Target, a STAS/SEC14 domain-containing protein from unclassified Deltaproteobacteria (possibly one domain of it): MSEIVIDHSCKPIIFAKFTGPPEDQGILKYLDASDVDIARGEPYVLILEAMKLDTLSTTQRKLFASWIETNRLEIQRLCAGQAYVVPSVLQRMVIRSIFMLQPMPVAYKVFSTPKEAWEWCLERLEENNVTFEERIRTCPISA

Starting design, a 79-residue minibinder: NLSEEEAELFMRIGRFFQDAAWVERKREEKGNDGMSPEERRRQREILRSFREFMKSQFAKMGDEDGIADVDLFVEEQEQ

Co-folded model of the target and the binder:
Amino acid sequence: MSEIVIDHSCKPIIFAKFTGPPEDQGILKYLDASDVDIARGEPYVLILEAMKLDTLSTTQRKLFASWIETNRLEIQRLCAGQAYVVPSVLQRMVIRSIFMLQPMPVAYKVFSTPKEAWEWCLERLEENNVTFEERIRTCPISA
Amino acid sequence: NLSEEEAELFMRIGRFFQDAAWVERKREEKGNDGMSPEERRRQREILRSFREFMKSQFAKMGDEDGIADVDLFVEEQEQ
Repeated sequence: MSEIVIDHSCKPIIFAKFTGPPEDQGILKYLDASDVDIARGEPYVLILEAMKLDTLSTTQRKLFASWIETNRLEIQRLCAGQAYVVPSVLQRMVIRSIFMLQPMPVAYKVFSTPKEAWEWCLERLEENNVTFEERIRTCPISA
Repeated sequence: NLSEEEAELFMRIGRFFQDAAWVERKREEKGNDGMSPEERRRQREILRSFREFMKSQFAKMGDEDGIADVDLFVEEQEQ
């Protein structure tokens, strides 16, 4: 069963991972958690690791798009960057194609590994003067 | 919110990805040596057209990483 795992232990870096192809329940859980993160009102960066993004239905894609549009101003104010970790080359190209036509409201980048995404997120935090504990400079995510 | 032209492009891109996904699945299931001559022919046709079209789209957007991913994908499938 695909579930969303959300890890706040390294704030302001928030890490979310779909353990398999995203499903409706996991997507709703991710969006609910995202509502809480926005409501907290603190600057953050988000890493989303996912696979099989080409399997998202039109309805599922609309859920993500609708959430982004509803929260666009808060995302622009709070999010210093959005990283996507997508090991599959094909799936990375799917993500790039989506953003060709529907630009993200904040800086985003697509990576093949969590380590690359982590390093980019730290750069985003520094560029945006967001304070963070030294311990998070080491990426805790293997593979 | 997409223009008619943008919606048509999105649908066309989706078709290319459906074909590319077929290639990836067949290679994962059978390997290139396990495919029939017809499947190998379809594979070559899909990869050629996918490379041409998607590189052009990413180039128009200045997406160098996208261009590199297209070539990497095609090379992976042809091995």

The site is a largely helical surface where the target's hydrophobic Val89, Leu90, Met93, Val94, Met100 and Leu101 lie beside the basic Arg92 and Arg96. In the starting binder, Phe10 and Phe17 of helix 1, Phe50 and Phe58 of helix 2, and Phe73 of helix 3 face the hydrophobic residues, while Asp63 and Asp69 form salt bridges to the arginines. All structures and changes in binding described here come from computation, not experiment. Mutations always refer to the binder.

Design 1 combines Phe10→Leu, Phe17→Asn, Phe50→Asn and Phe73→Tyr, and ranks far lower than the start. The complex can no longer be modelled reliably. Phe10 had rested on target Leu101, and the other three rings all met Met93, with Phe17 also covering Leu90, Val94 and Ser97. Bringing polar groups to this greasy surface is probably costly, although no single mutation can be blamed.

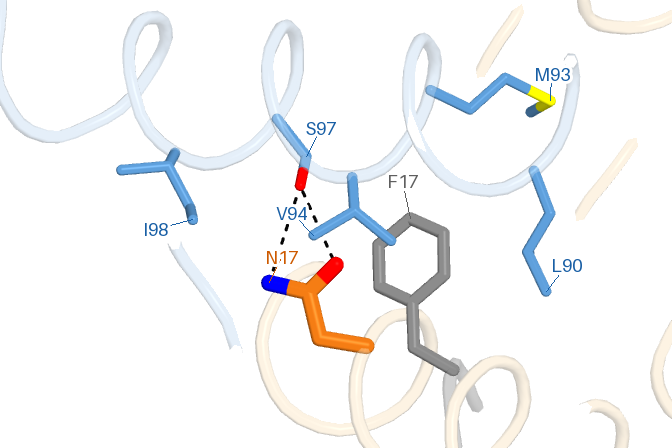
Phe17→Asn near target Leu90, Met93, Val94 and Ser97, with the old side chain in gray, the new one in orange and target residues in blue. Each close-up shows one of several predicted models, with close polar atoms joined by dashes; the text counts only contacts that most of the models share.

With Ala20→Met and Asp69→Leu, design 2 scores below the start. Met20 turns a marginal contact with target Leu90 into a fuller one. Leu69, in helix 3, still lies against Arg92 and Arg96 but cannot form the aspartate's salt bridges, and binder Phe58 loses Met93. The lost charge pairing plausibly outweighs the added hydrophobic contact.

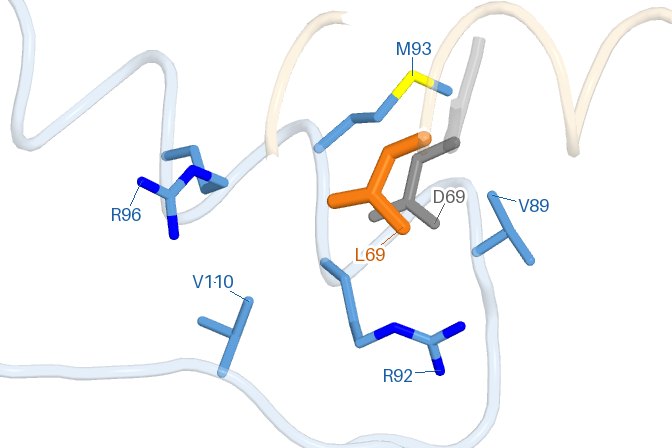
Asp69→Leu beside target Val89, Arg92, Met93 and Arg96.

Leu2→Pro, in design 3, is predicted to be neutral. The leucine, in the N-terminal loop, only grazes target Leu101 and Gln102, so little seems lost when proline makes no lasting contact.

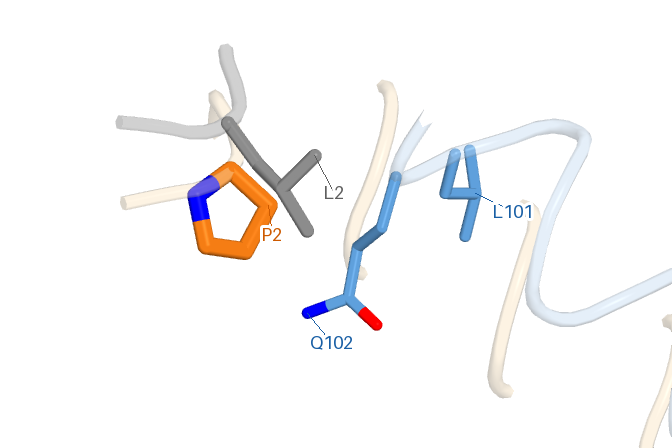
Leu2→Pro with target Leu101 and Gln102.

Design 4 carries Glu6→Lys, Ala20→Leu, Asp65→Ala and Phe73→His, and computed binding goes down sharply. No dependable binding mode emerges. Glu6 had touched target Leu101, while Ala20 and Asp65 were peripheral. Histidine is a more polar ring for the Val89, Leu90 and Met93 patch under Phe73, and losing two acids may also suit this basic site poorly.

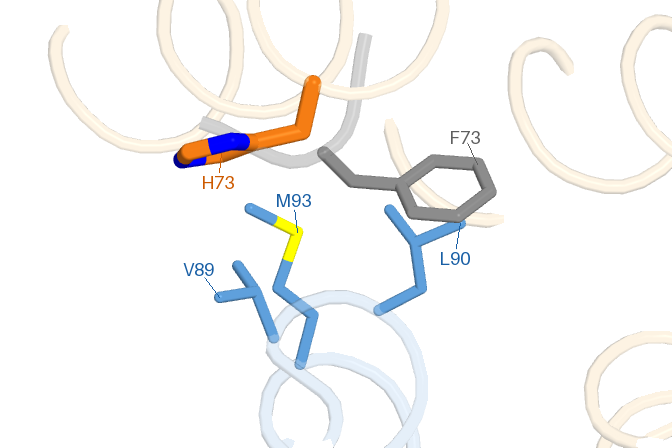
Phe73→His at target Val89, Leu90 and Met93.

Asn1→His leaves design 5 level with the start. The terminal asparagine has no persistent partner, and histidine merely brushes target Glu69, consistent with a position outside the main interface.

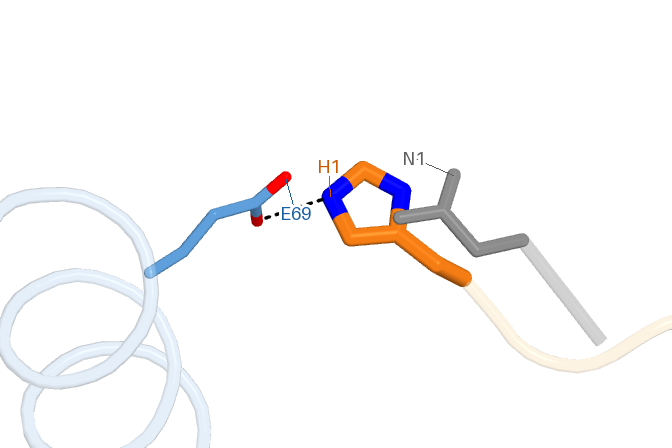
Asn1→His near target Glu69.

In design 6, Phe17→Leu makes essentially no difference to computed binding. Leucine keeps target Val94 but gives up the ring's contacts with Leu90, Met93 and Ser97. A smaller hydrophobic side chain apparently suffices at this point on helix 1.

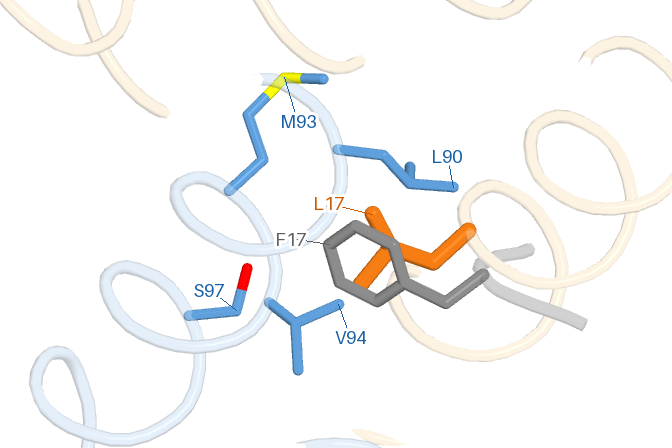
Phe17→Leu among target Leu90, Met93, Val94 and Ser97.

Together, Phe10→Ala, Ala21→Thr, Leu72→Phe and Phe73→Val are predicted to impair binding severely in design 7. The binder's placement becomes uncertain. Phe10 and Phe73, near opposite ends of the hydrophobic surface, both shrink, and a new ring at position 72, which had faced target Val89, does not rescue the design. The separate effects, including that of Thr21, are unresolved.

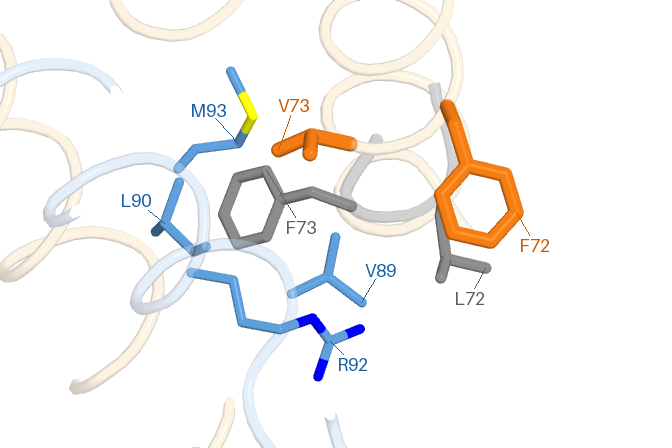
Phe73→Val and Leu72→Phe beside target Val89, Leu90, Arg92 and Met93.

Design 8, with Ala21→Pro alone, ranks far below the start. It yields no trustworthy complex, although the alanine had only skimmed target Asp54 and Leu90. Proline lacks the amide hydrogen that a helix needs, so the likely cause is distortion of helix 1.

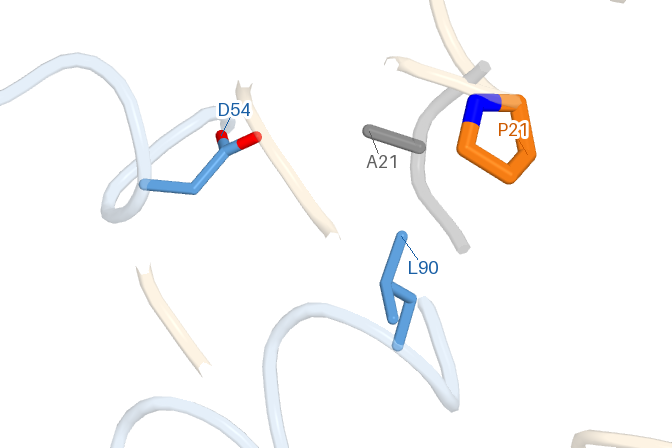
Ala21→Pro laid onto the earlier design's pose, near target Asp54 and Leu90.

Design 9 joins Asn1→His, Leu2→Pro, Phe17→Leu and Glu52→Lys, and scores above the start, becoming the running best with all four carried forward. Leu17 now meets both Met93 and Val94 of the target, while binder Phe58 loses Met93. Residues 1, 2 and 52 make no lasting contact. The first three mutations were each neutral alone, so either Lys52 or the combination may be responsible; the contacts do not explain the gain.

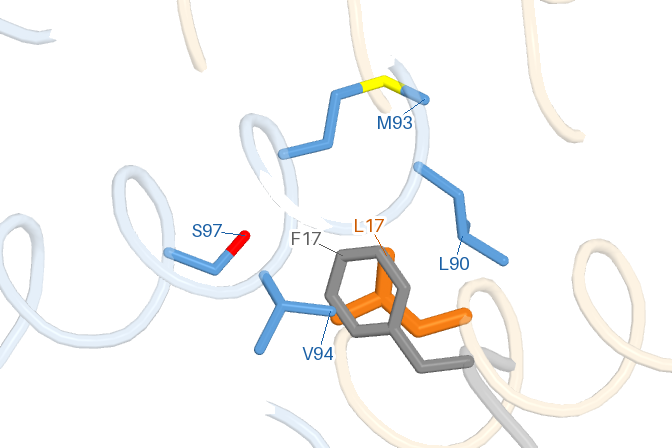
Phe17→Leu with target Leu90, Met93, Val94 and Ser97.

Computed binding goes down steeply in design 10, which adds Ala20→Met and Glu24→Ile to the running best. Ile24 touches target Leu90 as the glutamate did, and Met20 finds no stable partner. Binder Leu17 and Phe73 both lose Met93, although Phe58 regains it, Ile13 reaches Leu101 and Asp65 pairs with Lys109. The interface appears to shift, perhaps at the expense of its hydrophobic center.

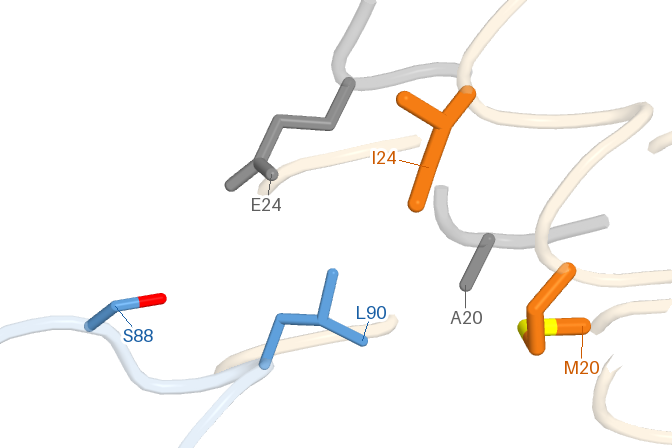
Glu24→Ile and Ala20→Met near target Ser88 and Leu90.

The set Ile13→Phe, Met61→Glu, Gly66→Ala and Glu76→Leu in design 11 is predicted to be neutral and is not kept. Phe13 sits more fully on target Ser97 and Met100, Ala66 gains Arg96, Glu61 retains Met100, and residue 76 stays at the fringe of Val89. Meanwhile, binder Asp63 loses its salt bridge to Arg96, Leu17 leaves Met93 and Glu24 leaves Leu90. The gains and losses may simply cancel.

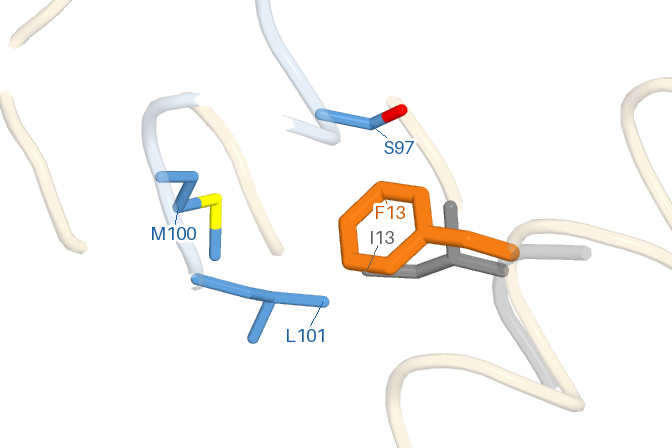
Ile13→Phe against target Ser97, Met100 and Leu101.

Design 12 pairs Asp63→Asn with Phe73→Leu and scores far below the running best. Its docking cannot be predicted with confidence. Both mutations look conservative, but asparagine removes the charge that paired with target Arg96, and leucine offers less surface to Leu90 and Met93. Either loss could account for the result.

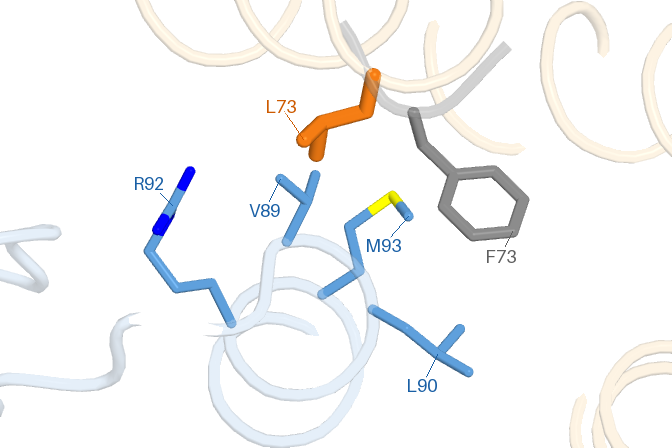
Phe73→Leu laid onto the earlier design's pose, by target Val89, Leu90, Arg92 and Met93.

Phe50→Val is predicted to improve binding, making design 13 the running best. The phenylalanine in helix 2 lay against target Met93, which valine scarcely reaches, so added contact is not the explanation. Several binder side chains converge on Met93, and removing one ring may relieve crowding.

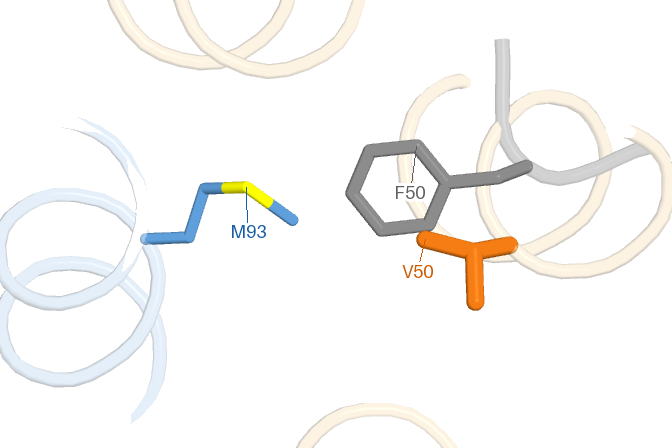
Phe50→Val next to target Met93.

Design 14 introduces Ile13→Ala and Asp65→Glu and ranks higher than design 13, so both are retained. Ala13 settles against target Met100, which isoleucine only grazed, and the longer Glu65 turns a glancing contact with Arg96 into a salt bridge. Binder Phe10 gains Thr58 and a backbone hydrogen bond to Arg61, and Pro2 reaches Leu101, while Phe58 loses Met100 and Phe73 loses Val89. The small alanine may let helix 1 approach more closely, but its effect cannot be separated from that of the new ion pair.

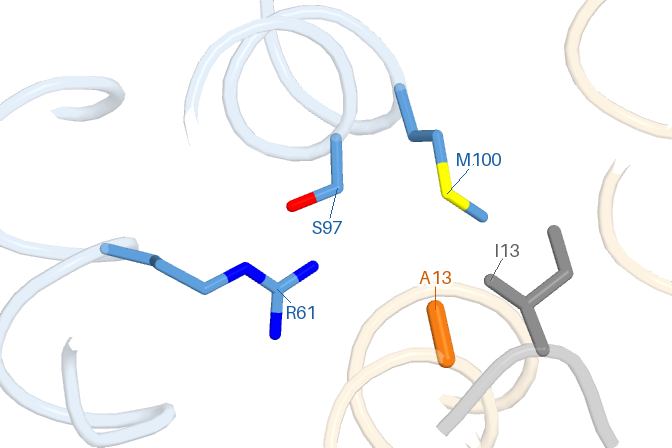
Ile13→Ala with target Arg61, Ser97 and Met100.

With Leu9→Ala and Leu72→Glu, computed binding goes up, and design 15 becomes the running best. Residue 9 is marginal to target Met100 before and after. Glu72 keeps the leucine's contact with Val89 and adds a salt bridge to Arg92, while binder Glu65 gains one to Lys109 and Phe73 recovers Val89. Glutamate seems suited to this border, offering methylene groups to the valine and a charge to the arginine, though it is not tested alone.

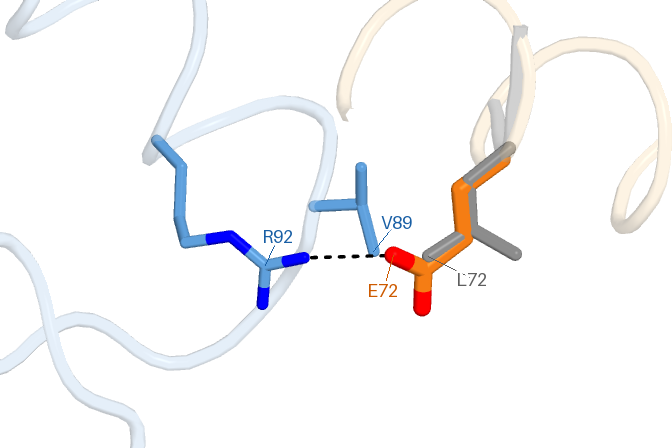
Leu72→Glu beside target Val89 and Arg92.

Design 16, carrying Leu17→Tyr and Glu24→Gln, ranks far lower than the running best. Tyr17 keeps target Met93 and Val94 and adds hydrogen bonds to Ser97 and the Met93 backbone, while Gln24 preserves the Leu90 contact. However, residue 17 no longer meets Arg61, and binder Phe10 moves toward Ser97, losing Thr58 and Arg61, including the backbone hydrogen bond. The bulkier ring may displace helix 1, at a cost that the new hydrogen bonds do not repay.

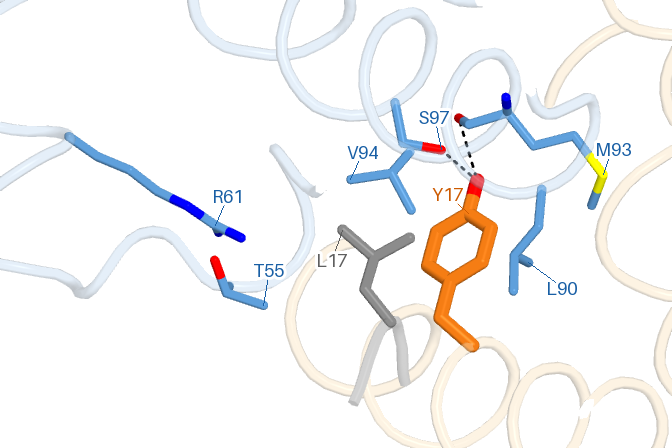
Leu17→Tyr among target Arg61, Met93, Val94 and Ser97.

Leu9→Ala is followed up in design 17 by Ala9→Trp, together with Leu17→Phe, and this pair is predicted to be strongly deleterious. Trp9 spreads over target Ser97, Met100 and Leu101, Phe17 trades Arg61 for Ser97, and binder Glu6, Ala20 and Phe58 gain contacts. Yet Pro2 leaves Leu101, and Phe10 again loses Thr58 and its hydrogen bond to Arg61. Phe17 was as good as leucine in the starting design, so any penalty from it would depend on the new seating of helix 1; the tryptophan could equally be responsible.

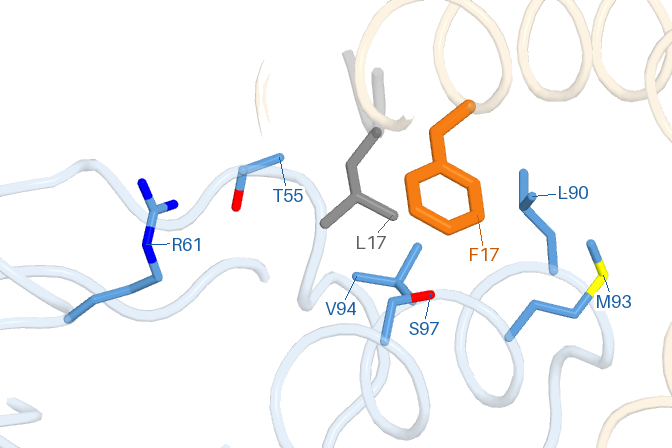
Leu17→Phe among target Arg61, Met93, Val94 and Ser97.

Design 15 is the best overall, ranking far higher than the start with a confidently predicted interface. It carries Asn1→His, Leu2→Pro, Leu9→Ala, Ile13→Ala, Phe17→Leu, Phe50→Val, Glu52→Lys, Asp65→Glu and Leu72→Glu.

Final design: HPSEEEAEAFMRAGRFLQDAAWVERKREEKGNDGMSPEERRRQREILRSVRKFMKSQFAKMGDEEGIADVDEFVEEQEQ

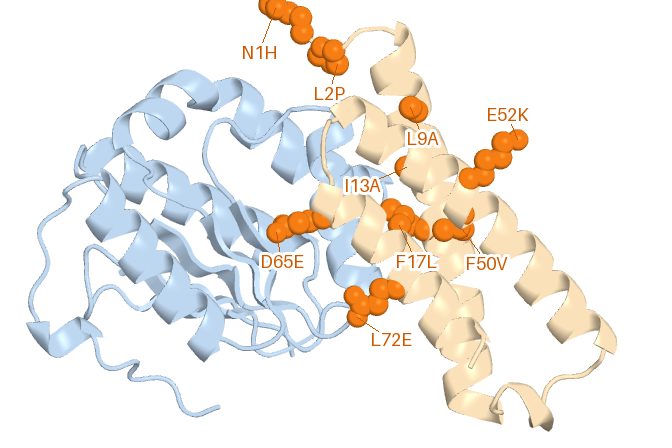
The whole final complex, with the target in pale blue, the binder in pale orange and side chains that differ from the start as orange spheres.

For this target, the predictions favor a hydrophobic center of moderate bulk with an acidic edge. Binder Phe10 lies against target Thr58, Arg61, Lys62, Ile98 and Leu101, and Phe73 covers Val89, Leu90 and Met93. Every design replacing either ring fares much worse, though always alongside other mutations. Binder Leu17, Met54, Phe58 and Val70 surround Met93, and Met61 meets Phe99 and Met100. Small residues at binder positions 9, 13 and 50 accompany the best computed binding, with valine at 50 beneficial on its own.

Along the edge, the predictions favor carboxylates: binder Asp63, Glu65 and Asp69 pair with target Arg96, Asp69 and Glu72 with Arg92, and Glu65 also with Lys109. They argue against proline at position 21 in helix 1 and, less directly, against neutralizing Asp63 or Asp69, enlarging Ala20, or placing aromatic rings at positions 9 and 17 once Phe10 is seated against Arg61. Extra contact at one position is no assurance of better predicted binding if it dislodges others.